Student: What surface does this nanobody cover on its target, an OB-fold domain-containing protein from Mesorhizobium?

The target is: MQWVECSGNGRIYSYSVTRRGDPYAIAFVTLDEGPKMMTNIVDCPVDKIAIDQQVSVVFRDLEGVPTPMFRPSAAL

The starting nanobody is: QVQLQESGGGLVQAGDSLRLSCTTSGSISDLVYVGWFRQAPGEEREFGASILFNVILLYADSVKGRFTISRDNAKNTVYLQMNSLKAEDTAVYYCAALTFDYSSGSGYEVYWGQGTQVTVSS

Computed backbone of the complex, before any changes:
């Protein structure tokens, strides 16, 4: 098996927004490496999220586990 | 709910190799993350190695080049091959998994195994 250095980049394939309490977004992200994964979109107003938007991974701590979430790449 | 069980720990000499196994109750391909952490006596649990999205391998600097994480989807098992063991590798090794479920409220969920002791004598 080849090692794939994580680019951390992908595109939003589909998403939904949950508006109970504080709004948050769940998305399927197609990684540049090919796989799709379900994750949270963070650091983005929920009304600015778009299909095919370029996103990059950011790791957030959850119970000591570095948890992958995704944010807009263009936010830099 | 995911159940994780570690095995393969034991007492070895410095320089030896050891392989740990983490068997999951569900399919590994449904897991966002499966990884190995360790906790030495009196210390906080620290990251060791992981498989992210079934394809991306991450290693802590302290183990890179010596430890290799791998998986066998048919056996629902993730392995940690530990080579060139040192006394400072002595710890309880824990397997952890992340799932992502969009049923209400949580997104990510974390599951931990019970741990397996690795002791490296000098």
């Amino acid at each position: 098996m080849q090692w794939v250095e994580c680019s951390g980049n992908g595109r939003i394939y589909s998403y939904s927004v949950t508006r109970r309490g504080d709004p948050y977004a769940i998305a399927f992200v197609t990684l540049d490496e090919g796989p799709k994964m379900m994750t949270n979109i963070v650091d983005c107003p929920v009304d600015k999220i778009a299909i095919d938007q370029q996103v990059s991974v950011v790791f957030r701590d959850l119970e000591g586990v570095p948890t992958p979430m995704f944010r807009p790449s263009a936010a830099l | 709910q995911v159940q994780l069980q570690e095995s393969g720990g034991g007492l070895v000499q410095a320089g030896d190799s050891l392989r740990l196994s983490c068997t999951t109750s569900g399919s590994i391909s449904d897991l966002v993350y499966v990884g190995w952490f360790r906790q030495a006596p009196g210390e906080e649990r620290e990251f060791g190695a992981s498989i992210l999205f079934n394809v991306i391998l991450l290693y802590a600097d302290s183990v890179k080049g010596r430890f290799t994480i791998s998986r066998d989807n048919a056996k629902n098992t993730v392995y940690l091959q530990m080579n060139s063991l040192k006394a400072e590798d002595t710890a309880v090794y824990y397997c952890a998994a992340l799932t992502f479920d969009y049923s209400s409220g949580s997104g990510y969920e974390v599951y931990w195994g019970q741990g397996t002791q690795v002791t490296v004598s000098s």

Tutor: It covers a largely hydrophobic patch of strands and adjoining loops. Every structure and outcome here comes from computational prediction and scoring, not from laboratory measurement. Numbering is sequential along each chain, not by an antibody scheme.

Student: Take binder Phe53 to Tyr and Phe100 to Leu. Phe53, in CDR2, touches target Met37, Pro68 and Phe70; Phe100, in CDR3, meets target Ile26, Met38, Thr39 and Asn40.

Tutor: This variant is inferior by the score to the starting design, our current lead. It has no reliable placement, so contacts cannot explain why.

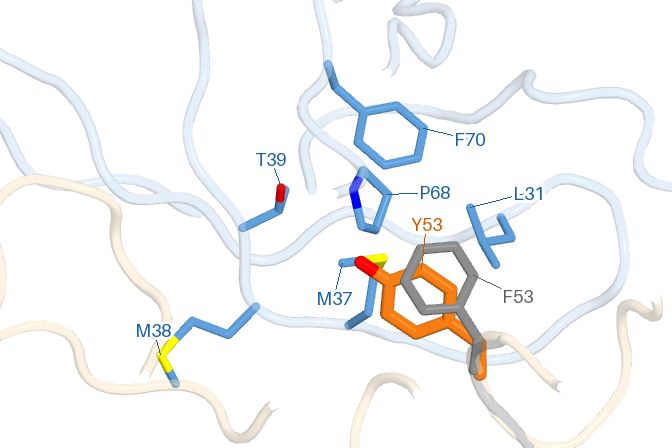
Binder Phe53 to Tyr, overlaid on the earlier pose near target Met37, Pro68 and Phe70, with the old side chain gray, the new orange and target residues blue. Each close-up shows one of several predicted models, with close polar atoms joined by dashes; the discussion ignores those that don't recur across predictions.

Student: What about binder Phe100 to Tyr, with Val55 to Leu where it touches target Pro35?

Tutor: A weaker binder is expected, with an uncertain pose. The added hydroxyl may be costly to bury, or the leucine too bulky.

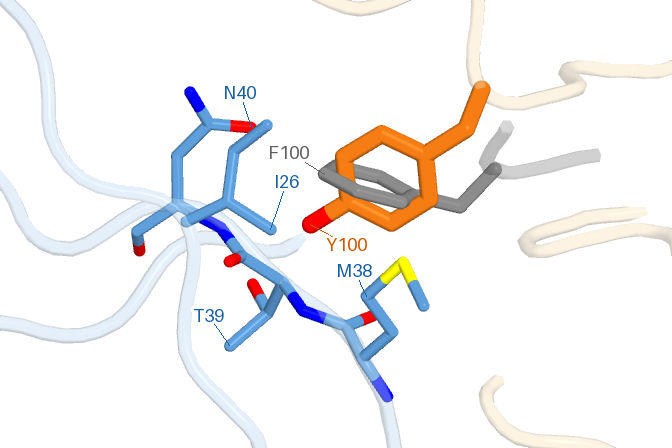
Binder Phe100 to Tyr near target Ile26 and Met38.

Student: And binder Phe53 to Val, Tyr59 to Phe and Tyr108 to Ser? Tyr59 touches target Trp3; Tyr108 hydrogen-bonds to target Thr39 and the Pro68 backbone.

Tutor: By the score it is inferior. Its placement is unclear, but serine is probably too short to keep those bonds.

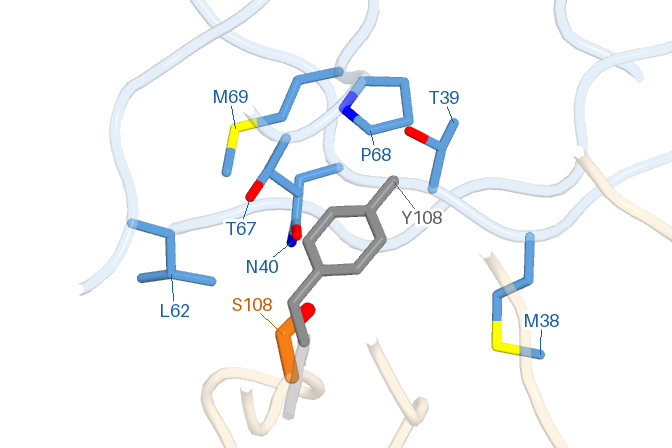
Binder Tyr108 to Ser near target Thr39 and Pro68.

Student: At positions we have already met, how do binder Phe53 to Leu, Tyr59 to Arg and Phe100 to Gly fare?

Tutor: Expect a weaker binder. No dependable pose emerges; removing these rings plausibly sacrifices hydrophobic contact.

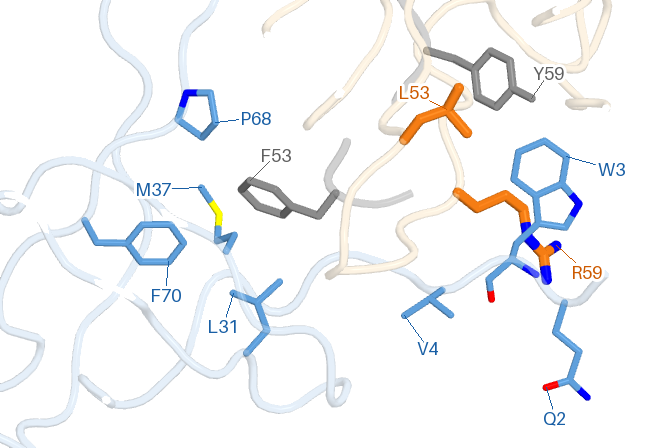
Binder Phe53 to Leu and Tyr59 to Arg, overlaid on the earlier pose near target Trp3 and Met37.

Student: Suppose binder Leu57, also against target Trp3, goes to Tyr, with Tyr59 to Phe and Phe100 to Trp.

Tutor: The score is about level, so the current lead stays. Trp100 keeps target Ile26, Met38 and Thr39, suggesting another large ring fits there. Phe59 meets target Val4 and makes a backbone bond with Gln2, while Tyr57 only grazes the target.

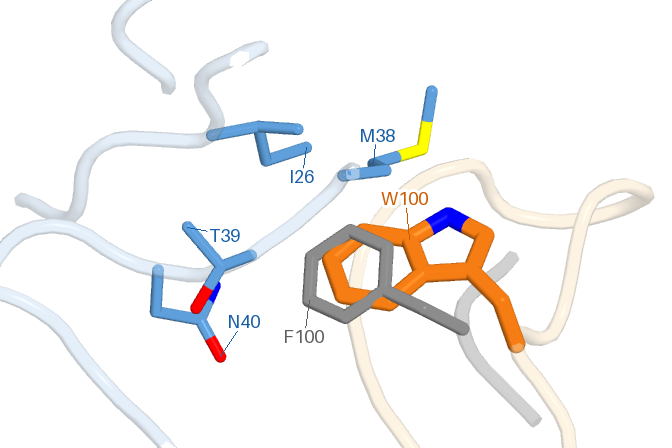
Binder Phe100 to Trp near target Ile26, Met38 and Thr39.

Student: Next come binder Val32 to Thr, Leu52 to Ile and Ile56 to Met. Val32 brushes target Pro68, Leu52 touches target Phe59 and Pro68, and Ile56 meets target Cys6.

Tutor: This variant is superior by the score, and all three changes enter the current lead. Met56 reaches target Trp3, Cys6 and Leu31, Ile52 meets target Trp3 and Pro68, and Thr32 makes no lasting contact. Flexible methionine may fill the surface better, though its effect is not isolated.

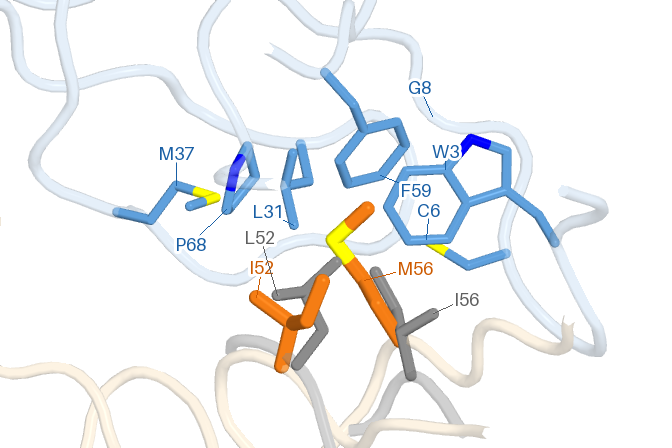
Binder Ile56 to Met and Leu52 to Ile near target Trp3, Cys6, Leu31 and Pro68.

Student: What of binder Tyr108 to Asn with Gly105 to Leu? The glycine's backbone hydrogen-bonds to target Tyr24.

Tutor: That is expected to be a weaker binder. The pose is unresolved, but asparagine probably lacks tyrosine's reach, and leucine may strain the loop.

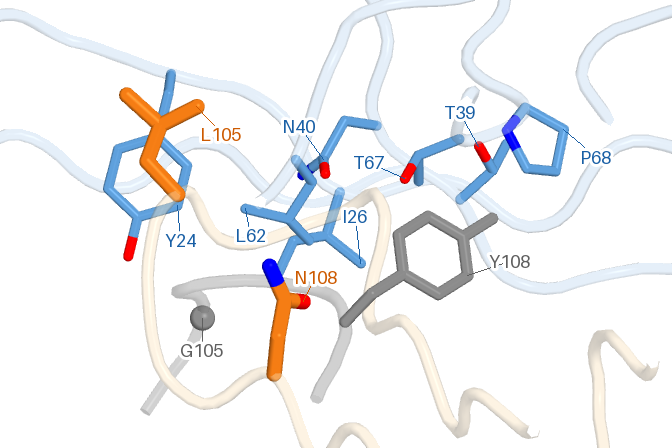
Binder Tyr108 to Asn and Gly105 to Leu, overlaid on the earlier pose near target Tyr24 and Thr39.

Student: Binder Leu58 now touches target Met1, Gln2, Trp3 and Phe59. What follows from Leu58 to Ile with Phe100 to Ile?

Tutor: The variant is far inferior by the score and cannot be placed reliably. Branching close to the backbone may fit poorly at either site.

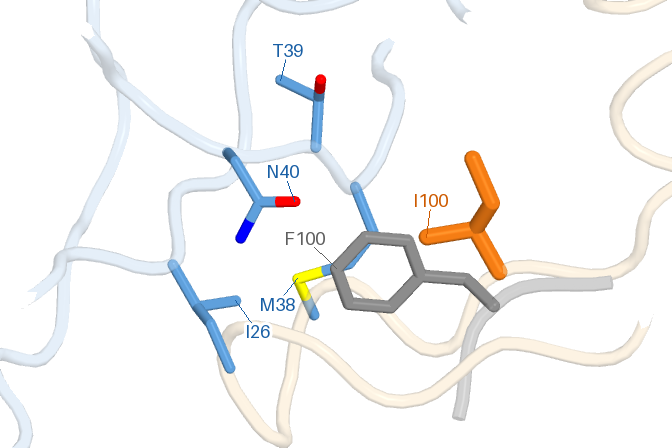
Binder Phe100 to Ile, overlaid on the earlier pose near target Ile26 and Met38.

Student: And binder Leu58 to Phe with Tyr59 to Ser? Tyr59 now touches target Val4 and shares a backbone bond with target Gln2.

Tutor: It is predicted to be a weaker binder, with no settled pose. Phenylalanine may crowd its site, while serine offers little packing surface.

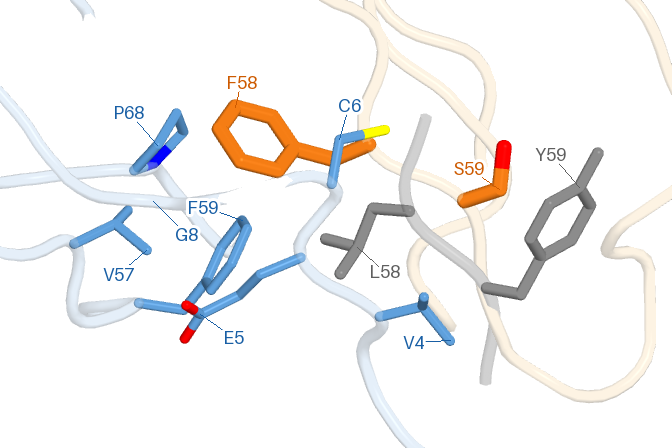
Binder Leu58 to Phe and Tyr59 to Ser near target Val4 and Phe59.

Student: Consider binder Tyr108 to Ser with Phe53 to Met. Phe53 now lies against target Lys36 and Met37.

Tutor: A much weaker binder is expected. Its position is uncertain, though losing tyrosine's hydrogen bonds is again a plausible cause.

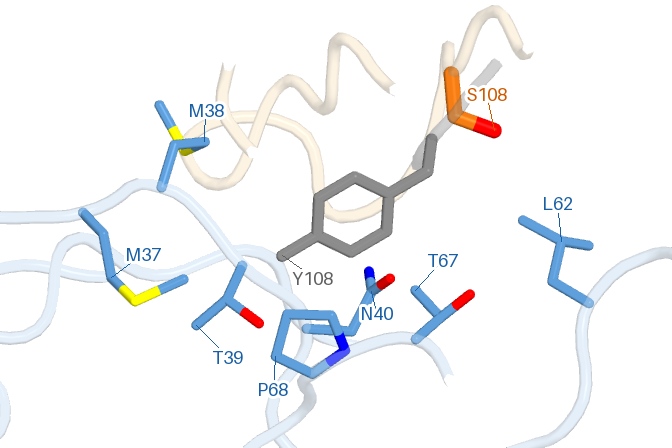
Binder Tyr108 to Ser, overlaid on the earlier pose near target Thr39 and Pro68.

Student: How about binder Ile52 to Trp and Met56 to Leu, both beside target Trp3, plus Phe100 to Ser?

Tutor: It comes out inferior by the score, without a trustworthy pose. Tryptophan's bulk or the missing phenylalanine ring could be responsible.

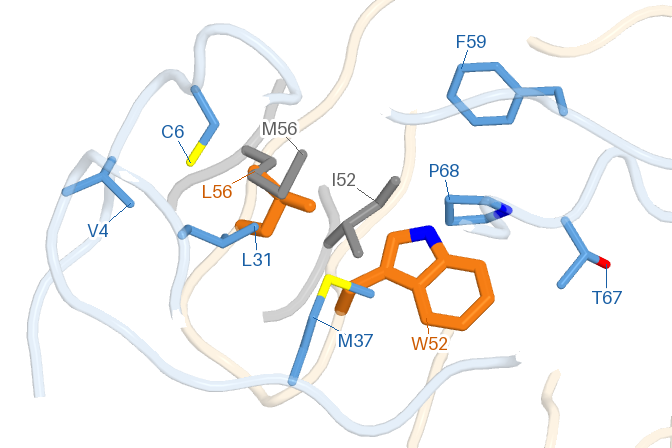
Binder Ile52 to Trp and Met56 to Leu near target Cys6, Leu31 and Pro68.

Student: Then binder Leu58 to Asn, Ser104 to Asp and Gly107 to Ala? Ser104's backbone bonds to target Tyr24; Gly107 has no stable contact.

Tutor: This is expected to be a weaker binder. Placement is doubtful, but polar asparagine probably suits leucine's greasy surroundings poorly.

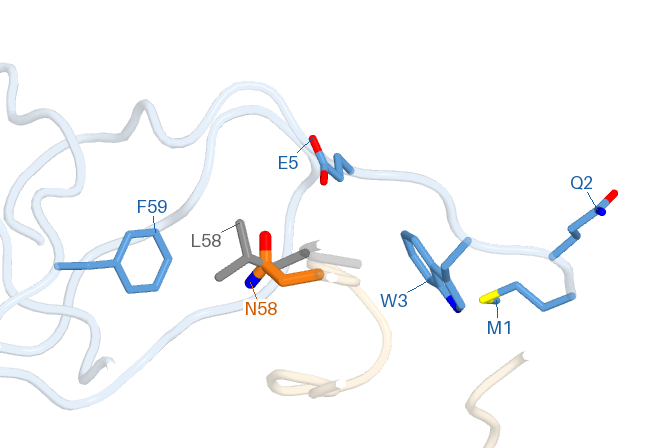
Binder Leu58 to Asn near target Trp3 and Phe59.

Student: Binder Tyr33 rests against target Val65. What about Tyr33 to Lys with Tyr59 to Asn?

Tutor: By the score it is far inferior, and its pose is undetermined. A charge beside valine, or losing the ring at binder position 59, may be costly.

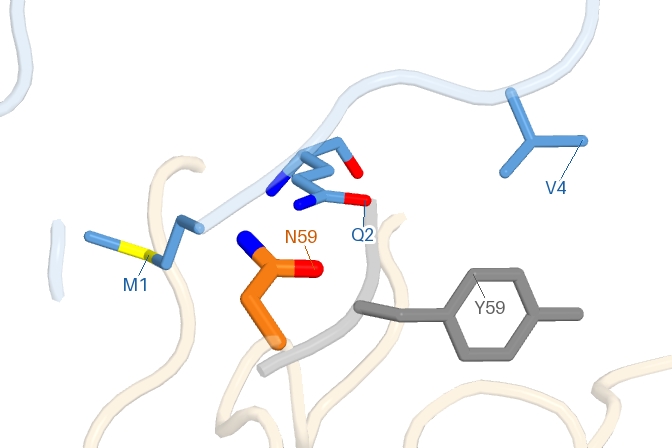
Binder Tyr59 to Asn, overlaid on the earlier pose near target Gln2 and Val4.

Student: Take binder Leu98 to Pro, Tyr102 to Glu and Gly105 to Gln. Leu98 touches target Val65 and Thr67; Tyr102 touches target Met38.

Tutor: The prediction is a weaker binder, with no clear placement. Adding proline and removing glycine could reshape CDR3.

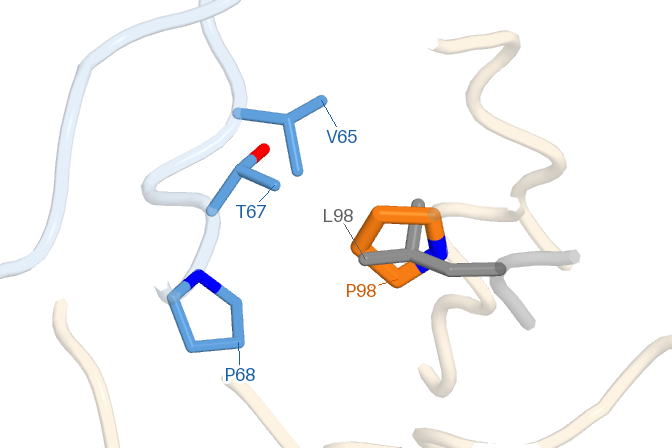
Binder Leu98 to Pro near target Val65 and Thr67.

Student: And binder Tyr33 to Ala with Val110 to Ile? Val110 touches target Leu62 and Glu63.

Tutor: This is far superior by the score, and both changes join the current lead. Ile110 meets target Leu62 and Val65, while Ala33 has no persistent contact. Isoleucine may cover that hydrophobic spot better, or removing tyrosine may let the binder settle.

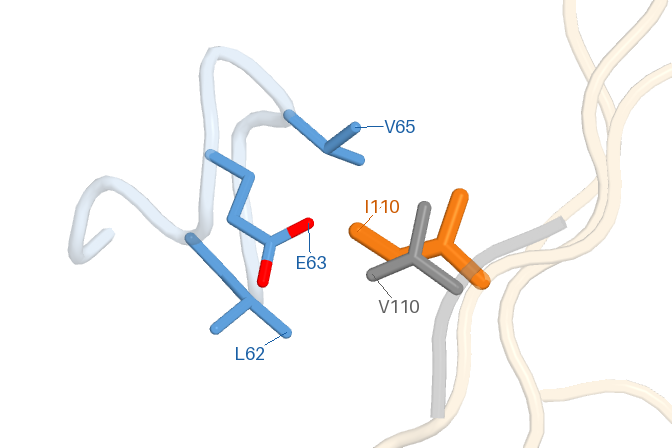
Binder Val110 to Ile near target Leu62, Glu63 and Val65.

Student: What about binder Phe53 to Arg and Glu109 to Tyr? Phe53 now touches target Leu31, Met37, Pro68 and Phe70; Glu109 has no regular partner on the target.

Tutor: Expected to be a stronger binder, it becomes the current lead. Arg53 keeps target Met37 and hydrogen-bonds to the target's Lys36 backbone, which may explain the gain. Tyr109 makes no lasting contact but could contribute indirectly.

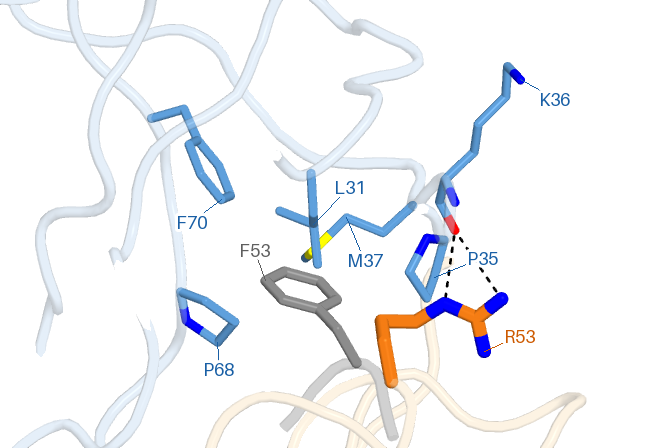
Binder Phe53 to Arg near target Lys36 and Met37.

Student: Next are binder Leu58 to Trp, Tyr59 to Met and Ser106 to Ala. Leu58 now meets target Gln2, Val4, Phe59 and Pro66, Tyr59 pairs with target Trp3, and Ser106 skims target Tyr24 and Ile26.

Tutor: Expect a much weaker binder. The pose is unreliable, but tryptophan may be too large for leucine's niche.

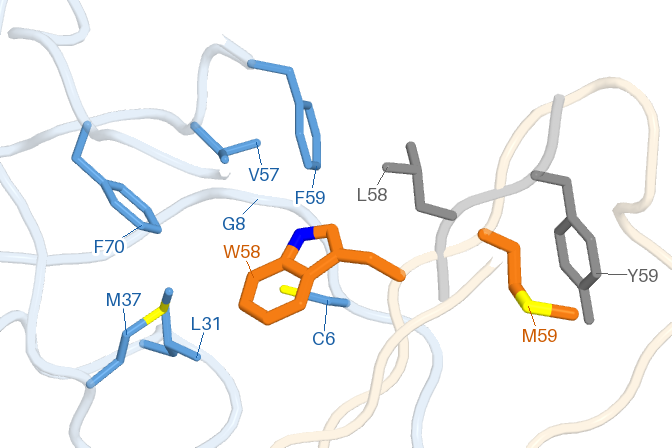
Binder Leu58 to Trp and Tyr59 to Met near target Val57 and Phe59.

Student: With those same starting contacts, how do binder Arg53 to Leu and Ser106 to Phe compare?

Tutor: The pair is inferior by the score. Phe106 lies against target Tyr24 and Ile26, and Leu53 keeps target Met37, but losing the backbone bond may outweigh the added packing.

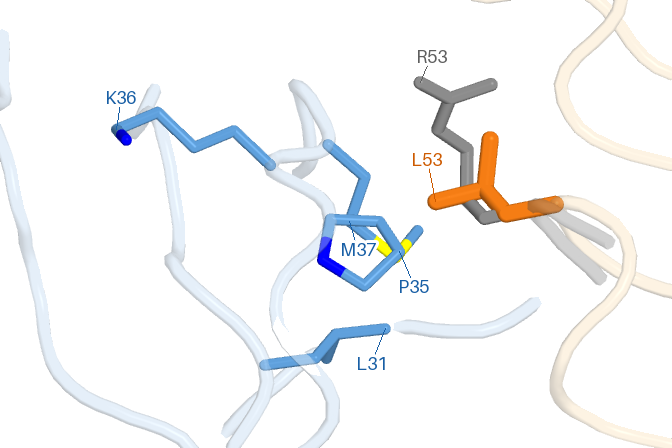
Binder Arg53 to Leu near target Lys36 and Met37.

Student: And binder Arg53 to Phe, with Tyr102 to Pro where it touches target Met38?

Tutor: A weaker binder is predicted. Phe53 regains its former contacts, and Pro102 meets target Ile26 and Met38. The bond to target Lys36 is again missing, which may matter, though proline could share the blame.

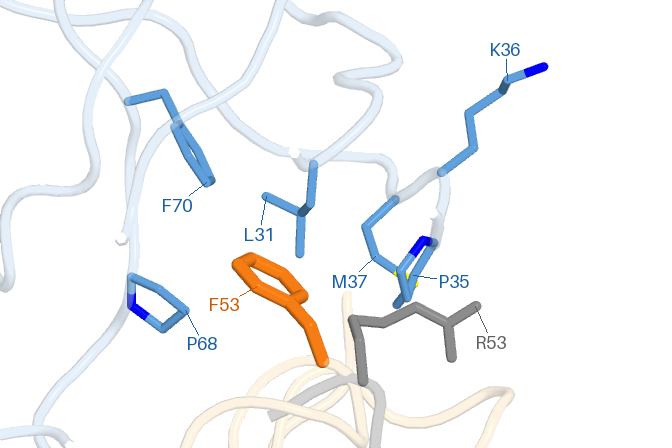
Binder Arg53 to Phe near target Lys36, Met37 and Phe70.

Student: Which design is best overall?

Tutor: The current lead, far superior to the start by the score and with a confidently predicted interface. It carries Val32 to Thr, Tyr33 to Ala, Leu52 to Ile, Phe53 to Arg, Ile56 to Met, Glu109 to Tyr and Val110 to Ile.

Its sequence is: QVQLQESGGGLVQAGDSLRLSCTTSGSISDLTAVGWFRQAPGEEREFGASIIRNVMLLYADSVKGRFTISRDNAKNTVYLQMNSLKAEDTAVYYCAALTFDYSSGSGYYIYWGQGTQVTVSS

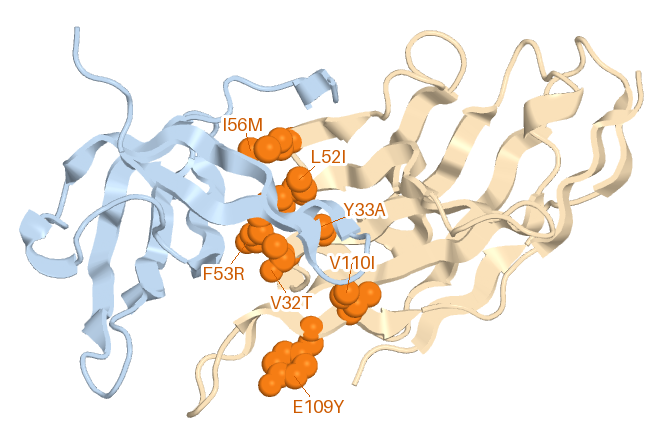
The whole final complex, with the target pale blue, the binder pale orange and side chains that differ from the start as orange spheres.

Student: So what does this target want from a binder?

Tutor: Changes always come in groups here, so individual preferences are inferences. In CDR2, the predictions favor backbone pairing of binder Leu57 and Tyr59 with target Glu5 and Trp3, an aromatic ring at binder position 59, and Ile52, Met56 and Leu58 against the hydrophobic strands. They also favor a long hydrogen-bond donor, Arg53, reaching the target's Lys36 backbone.

In CDR3, they favor Phe or perhaps Trp at binder position 100 over target Ile26 and Met38, Tyr108 bonding to target Thr39 and Pro68, and Ile110 against target Leu62 and Val65, accompanied by a small Ala33 in CDR1. They disfavor variants that replace binder Leu58, shorten Tyr108, put a larger residue at Gly105, or remove the ring at binder position 59 or 100.